Target: DUF5615 domain-containing protein, from Candidatus Pacearchaeota archaeon: MLKTKFLSDEDVDARLVKYLIKEGVDISYGEKGLNNSKLYSFACEENRAILTRDKDFLNTEFFSASNLPLILVLRIHPPELSKLKPKVLNFIKNLSEDKLRKTWELREEGAILVGT

Starting antibody Fv, heavy chain (HC) and light chain (LC), each numbered sequentially: VH: QVQLVESGPGRVKPSQTLSLTCTVSGDSVSRRGYLWNWIRQPAGKELEWIGRINSGGSPSYNPSLKSRVTISVDRSKNEFSLTLNSVTAADTAVYFCGRKKHGEGISYWGQGTLVTVSS VL: AIQMTQSPSTLSASVGDRVTITCRASQDVYEELAWYQQKPGKAPKLLIYDADTLQSGVPTRFSGSGSGTEFTLTISSLQPDDFASYYCQQILTLYTFGRGTKVEIK

Backbone model:
């Protein structure tokens, strides 16, 4: 298993983050009130993948994933914890080199690579 | 008081390896929230960011130098190091180490050390 | 990599002048920009980060503005101590410097 570290945006349910920690994922929250550029810069500096619900991170021209492990944007609606937990954990536990430095959109049907 | 001091040989032969160390006093290279940087400046020319290392020991590098550069940290000595392989005359510069806080600029700099690449 | 284009490369000015230096990023860097002052033989000194936030201990005649791709450093009334080179640096990722602006006595 890759030992990818994560940084969670504040819009991600704290119960999901707590669950991931319990399952052995190295994940922390960014400081409250960080705008997206600060969160992105901090994640790059800490070499942490971003976990977020913010669709702005799908704009790969502005938030290139080449400078951090990856960006994972949660797009499951409604954001039920029972759905999120297994899908997010499965994505993280099955990370491989080919998924790194890319932006991923996690939907009901699975993880979708974001182009460009 | 935070102080950074570069050390290493002042002269390196072409095709060999340049190695520098930055000794940190008044702070810890393990302190979270800080980045430890290397920057260089050829005589009369522009500043060039070489790379950084975070408190967890994870480095990032200028893409133009990435194939030749390694930055590492020695927590027991409270130091971080730069290695640049296969040097040429174009690598002659003053080399600075610097501390950056997350969200801010590089506010603490060493005095710089000149490295000359010559036969 | 994010390229930073700084202008002018050299500027001649007199004490008391208002001095303006520009920096353009090749892509959106938001407010993630720093400005440095460097005198010959010395390490750079941080003046401004986040485009407009003055570093502690820096005189208030220095100010920064801009966001996105275009940024400006202003010295409201040039002092003798301000004849130096000035560099912008994007601090969003991989911290690219501009090529510098030398401010010389007229």
């Amino acid at each position: 298993m890759l030992k990818t570290k994560f940084l969670s945006d504040e819009d991600v349910d704290a119960r999901l983050v707590k669950y991931l920690i319990k399952e052995g994922v190295d994940i922390s929250y960014g400081e409250k009130g960080l705008n997206n550029s600060k969160l992105y810069s901090f994640a790059c500096e800490e070499n942490r993948a971003i976990l977020t619900r913010d669709k702005d991170f799908l704009n790969t021209e502005f938030f290139s994933a080449s400078n951090l492990p990856l960006i994972l944007v949660l797009r499951i609606h409604p954001p039920e914890l029972s759905k999120l937990k297994p899908k997010v954990l499965n994505f993280i536990k099955n990370l491989s080199e080919d998924k790194l430095r890319k932006t991923w959109e996690l939907r009901e049907e699975g993880a979708i690579l974001v182009g460009t | 008081q935070v102080q950074l001091v570069e050390s290493g040989p002042g002269r390196v032969k072409p095709s060999q390896t340049l190695s520098l160390t930055c000794t940190v006093s008044g702070d810890s290279v393990s302190r979270r929230g800080y980045l430890w940087n290397w920057i260089r400046q050829p005589a009369g020319k522009e500043l060039e960011w070489i790379g950084r290392i975070n408190s967890g020991g994870s480095p990032s590098y200028n893409p133009s130098l990435k194939s030749r550069v390694t930055i590492s940290v020695d927590r027991s000595k409270n130091e971080f190091s730069l290695t640049l392989n296969s040097v040429t005359a174009a690598d002659t510069a003053v080399y600075f180490c610097g501390r950056k806080k997350h969200g801010e600029g590089i506010s603490y700099w060493g005095q710089g050390t000149l490295v000359t690449v010559s036969s | 990599a994010i390229q930073m284009t700084q202008s002018p490369s050299t500027l001649s000015a007199s004490v008391g002048d208002r001095v303006t230096i520009t920096c353009r990023a090749s892509q959106d860097v938001y407010e993630e920009l720093a400005w440095y002052q460097q005198k010959p033989g010395k390490a750079p000194k941080l003046l401004i980060y986040d485009a407009d936030t003055l570093q502690s201990g820096v005189p208030t005649r220095f100010s920064g503005s801009g966001s996105g791709t275009e940024f400006t450093l202003t010295i409201s009334s040039l002092q003798p101590d301000d004849f130096a080179s000035y560099y912008c640096q994007q601090i969003l990722t991989l911290y690219t410097f501009g090529r510098g602006t030398k401010v010389e006595i007229k």

The structures and the changes in binding described here are a computational model's predictions; none of them was measured.

## LC L92→R

L92 sat in CDR-L3 of the light chain. Its side chain lay against target S37 and Y40, and its backbone hydrogen-bonded to target S41. The substitution exchanged a neutral, greasy side chain for a long, positively charged one.

The L92→R change was predicted to help binding, and R92 was carried into the baseline.

In the model, R92 hydrogen-bonded to S37 and to the backbone of F62, lay against Y40 and F62, and kept its own backbone bond to S41. A likely reason is that arginine offered both reach and polarity where leucine could only make nonpolar contact. The gain came despite the loss of a salt bridge between LC E32 and target K38.

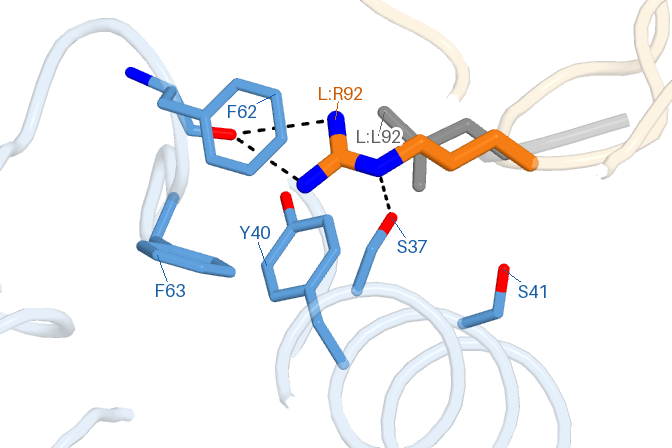
Close-up of LC L92→R, with the old side chain in gray, the new one in orange and target residues S37, Y40, S41, F62 and F63 in blue. Here and below, any dashes link polar atoms that lie close in one sampled model; the text follows the consensus of the predictions, so the two can differ.

## HC S58→D / LC Y30→D

This candidate carried one substitution in each chain. S58, in CDR-H2, touched target N47 and hydrogen-bonded to it. Y30, in CDR-L1, rested against target N35, S37 and F62.

If the binder took on S58→D/Y30→D, its engagement with the target would likely be enhanced. Both substitutions joined the baseline.

D58 kept its contacts with N47 and added a salt bridge to target K5, as expected of an acid near a lysine. D30 gave up N35 but hydrogen-bonded to S37 and still touched F62. Because the two changes arrived together, the predicted gain cannot be assigned to either.

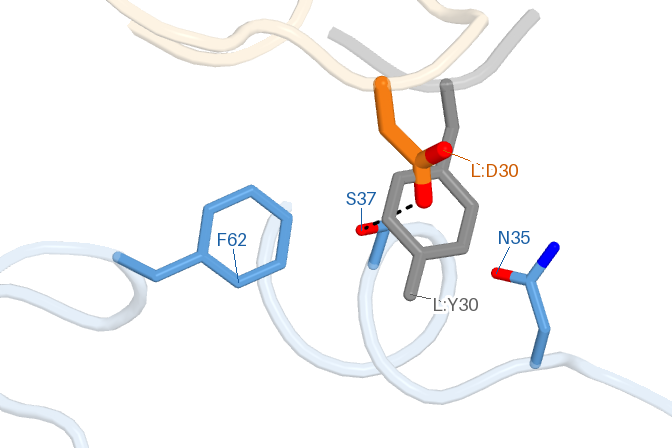
Close-up of LC Y30→D, with target residues N35, S37 and F62.

## LC D50→V

D50, in CDR-L2, formed a salt bridge with target K38. Valine is smaller and carries no charge.

With D50→V in place, the target was predicted to be engaged worse than by the baseline, which therefore kept D50.

V50 made no lasting contact with the target. The probable cause is simple: an uncharged side chain cannot pair with the lysine, and nothing else in the model took over that role.

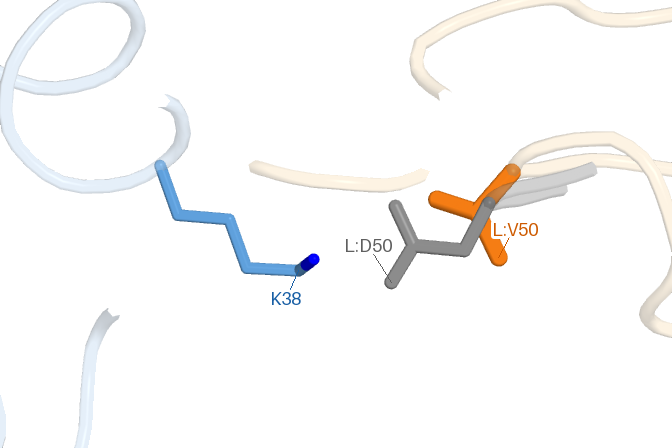
Close-up of LC D50→V, with target residue K38.

## HC D58→G

D58 came into the baseline alongside LC D30. It formed a salt bridge with target K5 and both touched and hydrogen-bonded to target N47. Glycine has no side chain with which to do any of this.

The call for D58→G was flat: predicted binding was about the same. The baseline stayed as it was, with D58.

G58 had no lasting contact with the target, so an apparently useful salt bridge vanished at little predicted cost. The contacts don't explain why. The result does suggest that D58 contributed little in this background, although glycine is not the original serine.

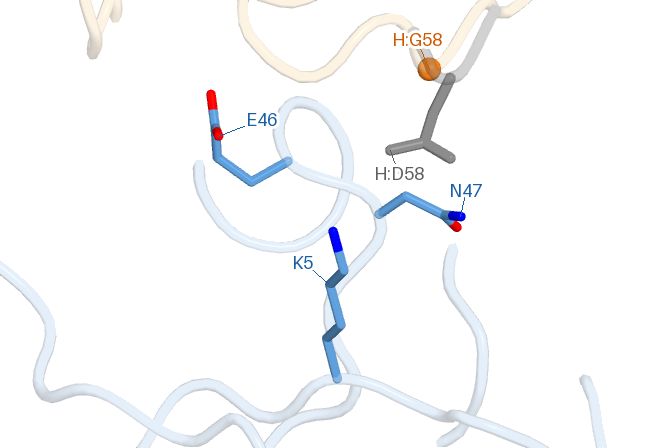
Close-up of HC D58→G, with target residues K5, E46 and N47.

## LC R92→T / LC T93→S

These neighbors lie in CDR-L3. R92 hydrogen-bonded to target S37 and to the backbone of F62, and lay against Y40 and F62. T93 touched target Y40 and N67.

The R92→T/T93→S change was predicted to hurt binding by a wide margin, and the baseline was unchanged.

T92 kept only a backbone hydrogen bond to S41. S93 did rather well, touching Y40, C44 and N67 and hydrogen-bonding to N67. The loss plausibly reflects threonine being too short to replace the arginine's contacts, but the paired design leaves the share of each substitution open.

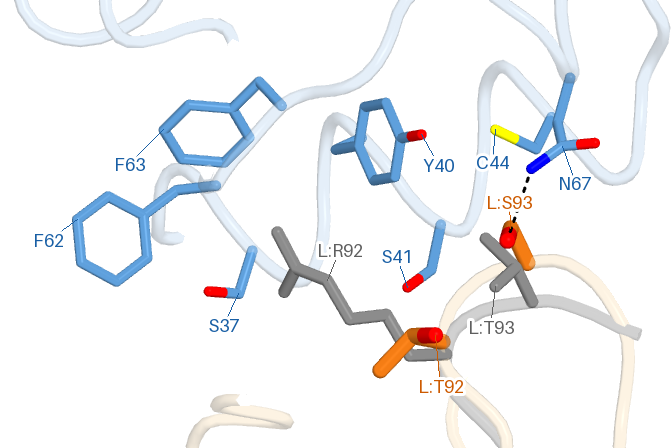
Close-up of LC R92→T/T93→S, with target residues S37, Y40, S41, C44, F62, F63 and N67.

## LC R92→H

Here R92 was replaced alone. Its contacts were those just described: hydrogen bonds to target S37 and the F62 backbone, and packing against Y40 and F62. Histidine is polar but shorter.

If the binder took on R92→H, its engagement with the target would likely be impaired. R92 remained in the baseline.

H92 still touched Y40 and F62 and still hydrogen-bonded to the F62 backbone, but it lost the bond to S37. LC T93 also drew away from Y40 and N67. Histidine's shorter reach may account for part of this.

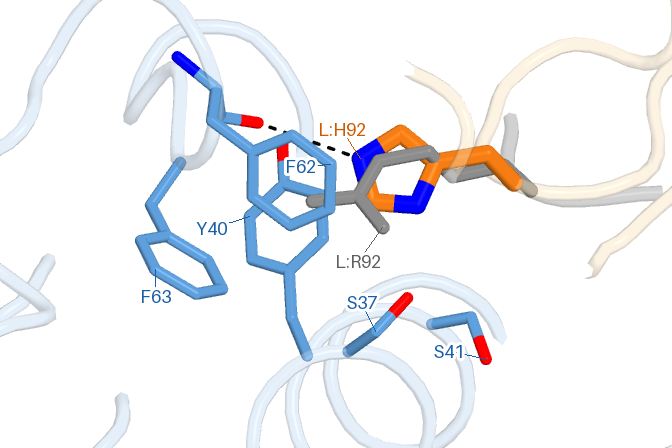
Close-up of LC R92→H, with target residues S37, Y40, S41, F62 and F63.

## HC H102→K / LC R92→A / LC T93→S

H102, in CDR-H3, lay against target F42, E45 and E46 and hydrogen-bonded to both glutamates. R92 held S37, Y40 and F62, while T93 touched Y40 and N67.

With H102→K/R92→A/T93→S in place, the target was predicted to be engaged far worse than by the baseline, which was retained.

K102 formed a salt bridge with E46 and kept contact with F42, but lost E45. A92 only grazed Y40 and S41, and S93 hydrogen-bonded to N67. Alanine's small size probably left much of the arginine's space unfilled. How much the other two changes cost cannot be separated.

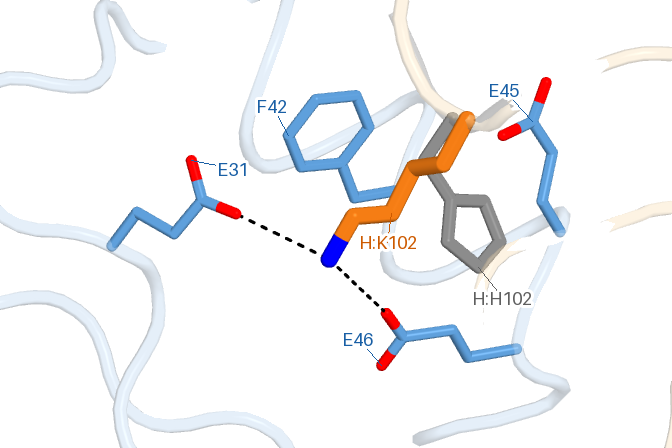
Close-up of HC H102→K, with target residues E31, F42, E45 and E46.

## LC R92→K

This substitution kept the positive charge at position 92 but changed the group carrying it. R92's contacts were still the hydrogen bonds to target S37 and the F62 backbone, plus packing on Y40 and F62.

The call for R92→K was down: weaker predicted binding than the baseline, which kept R92.

K92 preserved much of the pattern, including Y40, F62 and the bond to the F62 backbone, and its own backbone bonded to S41. The side-chain bond to S37 was gone. Positive charge alone therefore seems not to be enough here; arginine can form more hydrogen bonds than lysine.

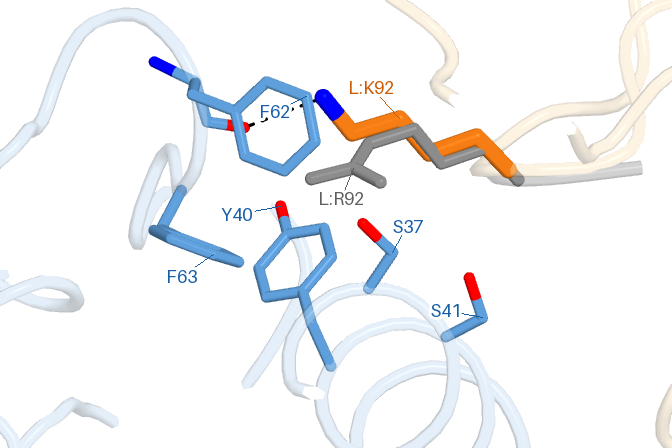
Close-up of LC R92→K, with target residues S37, Y40, S41, F62 and F63.

## HC G56→D / LC D30→Y / LC E31→K

G56, in CDR-H2, had no lasting contact with the target. In CDR-L1, D30 hydrogen-bonded to target S37 and touched F62, while E31 hydrogen-bonded to N35 and formed a salt bridge with K38. D30→Y restored the starting residue.

The G56→D/D30→Y/E31→K change was predicted to help binding, and all three substitutions entered the baseline.

D56 formed a salt bridge with target K5, though it also sat near the like-charged E46. Y30 lay against N35, S37 and K38. K31 touched nothing lasting, so E31's salt bridge was lost. The new acid beside K5 is a plausible contributor, but no single substitution can be credited.

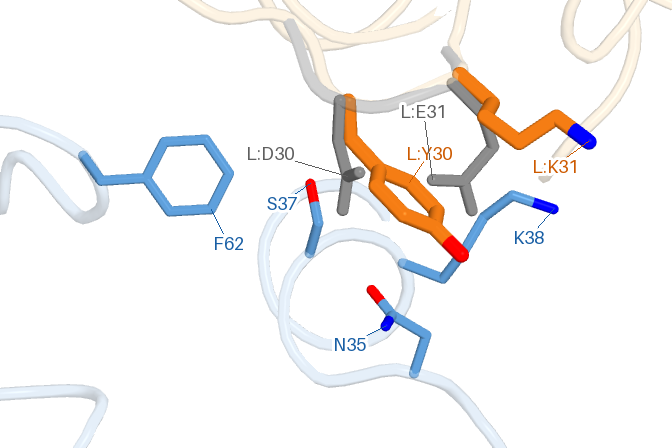
Close-up of LC D30→Y/E31→K, with target residues N35, S37, K38 and F62.

## HC D56→N / LC R92→W

D56 held the salt bridge with target K5. R92 kept its hydrogen bonds to S37 and the F62 backbone and its packing on Y40 and F62.

If the binder took on D56→N/R92→W, its engagement with the target would likely be severely impaired. The baseline kept both original residues.

N56 made only slight contact with K5, and HC D58 lost its salt bridge with K5 too. W92 spread over S37, Y40, S41 and F63 but made no hydrogen bond. Losing charge at one site and polar contacts at the other may both have mattered; the pair cannot be divided.

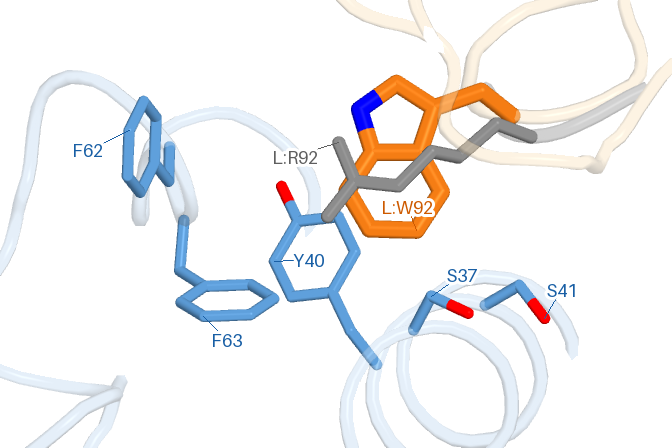
Close-up of LC R92→W, with target residues S37, Y40, S41, F62 and F63.

## LC R92→L

This put the starting leucine back at position 92, now in the newer background. At stake were R92's hydrogen bonds to target S37 and the F62 backbone, and its contacts with Y40 and F62.

With R92→L in place, the target was predicted to be engaged worse than by the baseline, so R92 stayed.

L92 touched S37 and Y40, and its backbone bonded to S41. LC E32 regained a salt bridge with K38, yet that did not compensate. The likely reason is that leucine's side chain cannot hydrogen-bond.

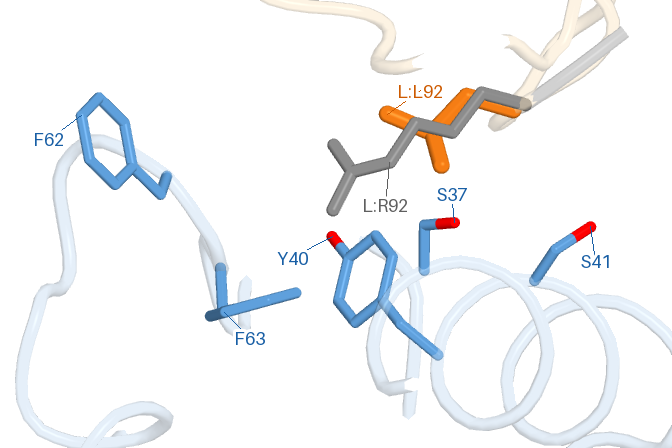
Close-up of LC R92→L, with target residues S37, Y40, S41, F62 and F63.

## LC D28→M

D28, in CDR-L1, lay against target F62. Methionine is longer and nonpolar, a side chain that might be expected to suit an aromatic neighbor.

The call for D28→M was down, with predicted binding weaker than the baseline's. D28 was kept.

M28 only skimmed F62. LC R92 also lost its packing on F62, and LC Y30 its contact with N35. The drop may reflect this general loosening around F62, though the contacts don't show why methionine fitted poorly.

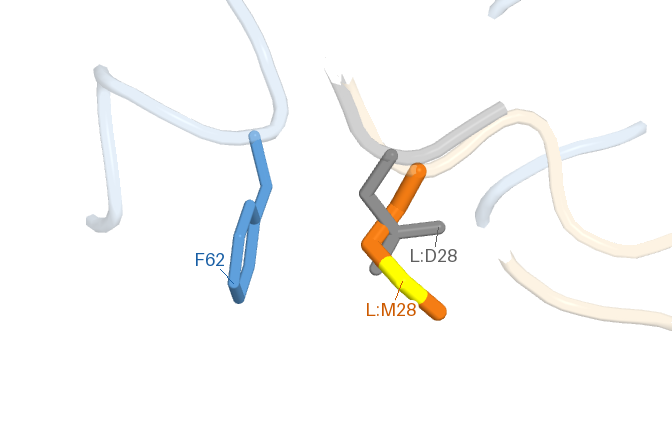
Close-up of LC D28→M, with target residue F62.

## LC R92→F

The substitution offered a flat aromatic ring in place of R92, which hydrogen-bonded to target S37 and the F62 backbone and lay against Y40 and F62.

The R92→F change was predicted to hurt binding, and the baseline did not move.

F92 found S37, Y40 and F63, and its backbone bonded to S41. Aromatic contact was thus available, but phenylalanine's side chain had no way to replace the arginine's hydrogen bonds, which probably explains the result.

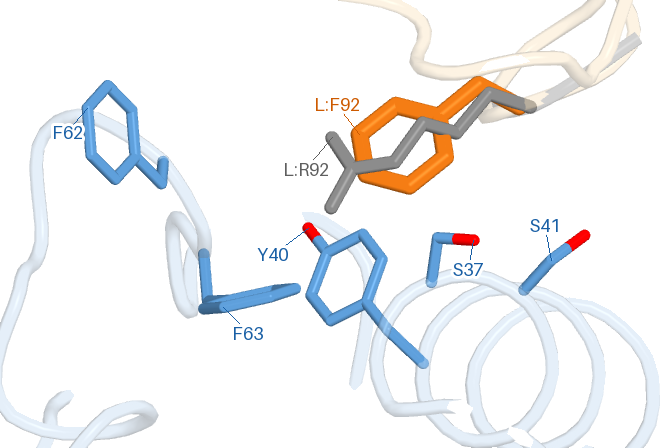
Close-up of LC R92→F, with target residues S37, Y40, S41, F62 and F63.

## LC R92→Y

Tyrosine combines an aromatic ring with a polar hydroxyl. It replaced the same R92, with its hydrogen bonds to target S37 and the F62 backbone and its packing on Y40 and F62.

If the binder took on R92→Y, its engagement with the target would likely be impaired. R92 stayed in place.

Y92 kept the bond to the F62 backbone, touched S37 and Y40, and bonded to S41 through its own backbone. It lost the hydrogen bond to S37 and the packing on F62. One polar group probably could not cover everything the arginine did.

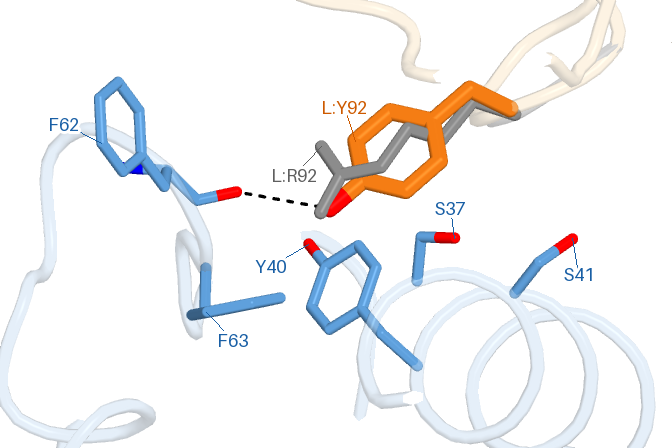
Close-up of LC R92→Y, with target residues S37, Y40, S41, F62 and F63.

## Overall best and what this target wants

The overall best was the G56→D/D30→Y/E31→K candidate, predicted to bind far better than the start. It differs from the start by HC G56→D/S58→D and LC E31→K/L92→R: VH: QVQLVESGPGRVKPSQTLSLTCTVSGDSVSRRGYLWNWIRQPAGKELEWIGRINSDGDPSYNPSLKSRVTISVDRSKNEFSLTLNSVTAADTAVYFCGRKKHGEGISYWGQGTLVTVSS VL: AIQMTQSPSTLSASVGDRVTITCRASQDVYKELAWYQQKPGKAPKLLIYDADTLQSGVPTRFSGSGSGTEFTLTISSLQPDDFASYYCQQIRTLYTFGRGTKVEIK

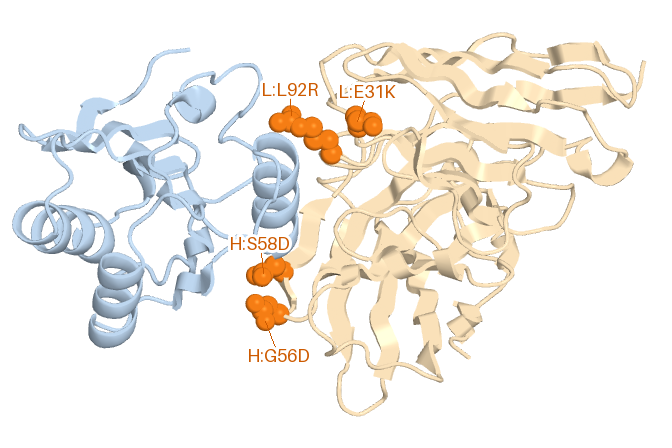
The whole final complex, with the target in pale blue, the binder in pale orange and the side chains that differ from the start as orange spheres.

The predictions most clearly favor arginine at LC 92. Every replacement lost its side-chain hydrogen bond to S37, and all scored worse, whether tried alone or in combination. Short, greasy and aromatic side chains are best avoided there, and lysine was no adequate stand-in.

An acid at LC 50 is favored to pair with K38, and D28 is favored over methionine beside F62. Near K5, acids at HC 56 and 58 make sensible charge pairs, but their value is less certain: D56 was only tested in combinations, and removing D58 cost almost nothing. LC 30 shows no clear preference, since aspartate and tyrosine each arrived in an improved combination.

On the heavy chain, R32 and K100 pair with the acidic E46 and E45, and H102 reaches both. Keeping positive or hydrogen-bonding side chains there looks sensible, although H102 was changed only alongside other residues, and R32 and K100 never were.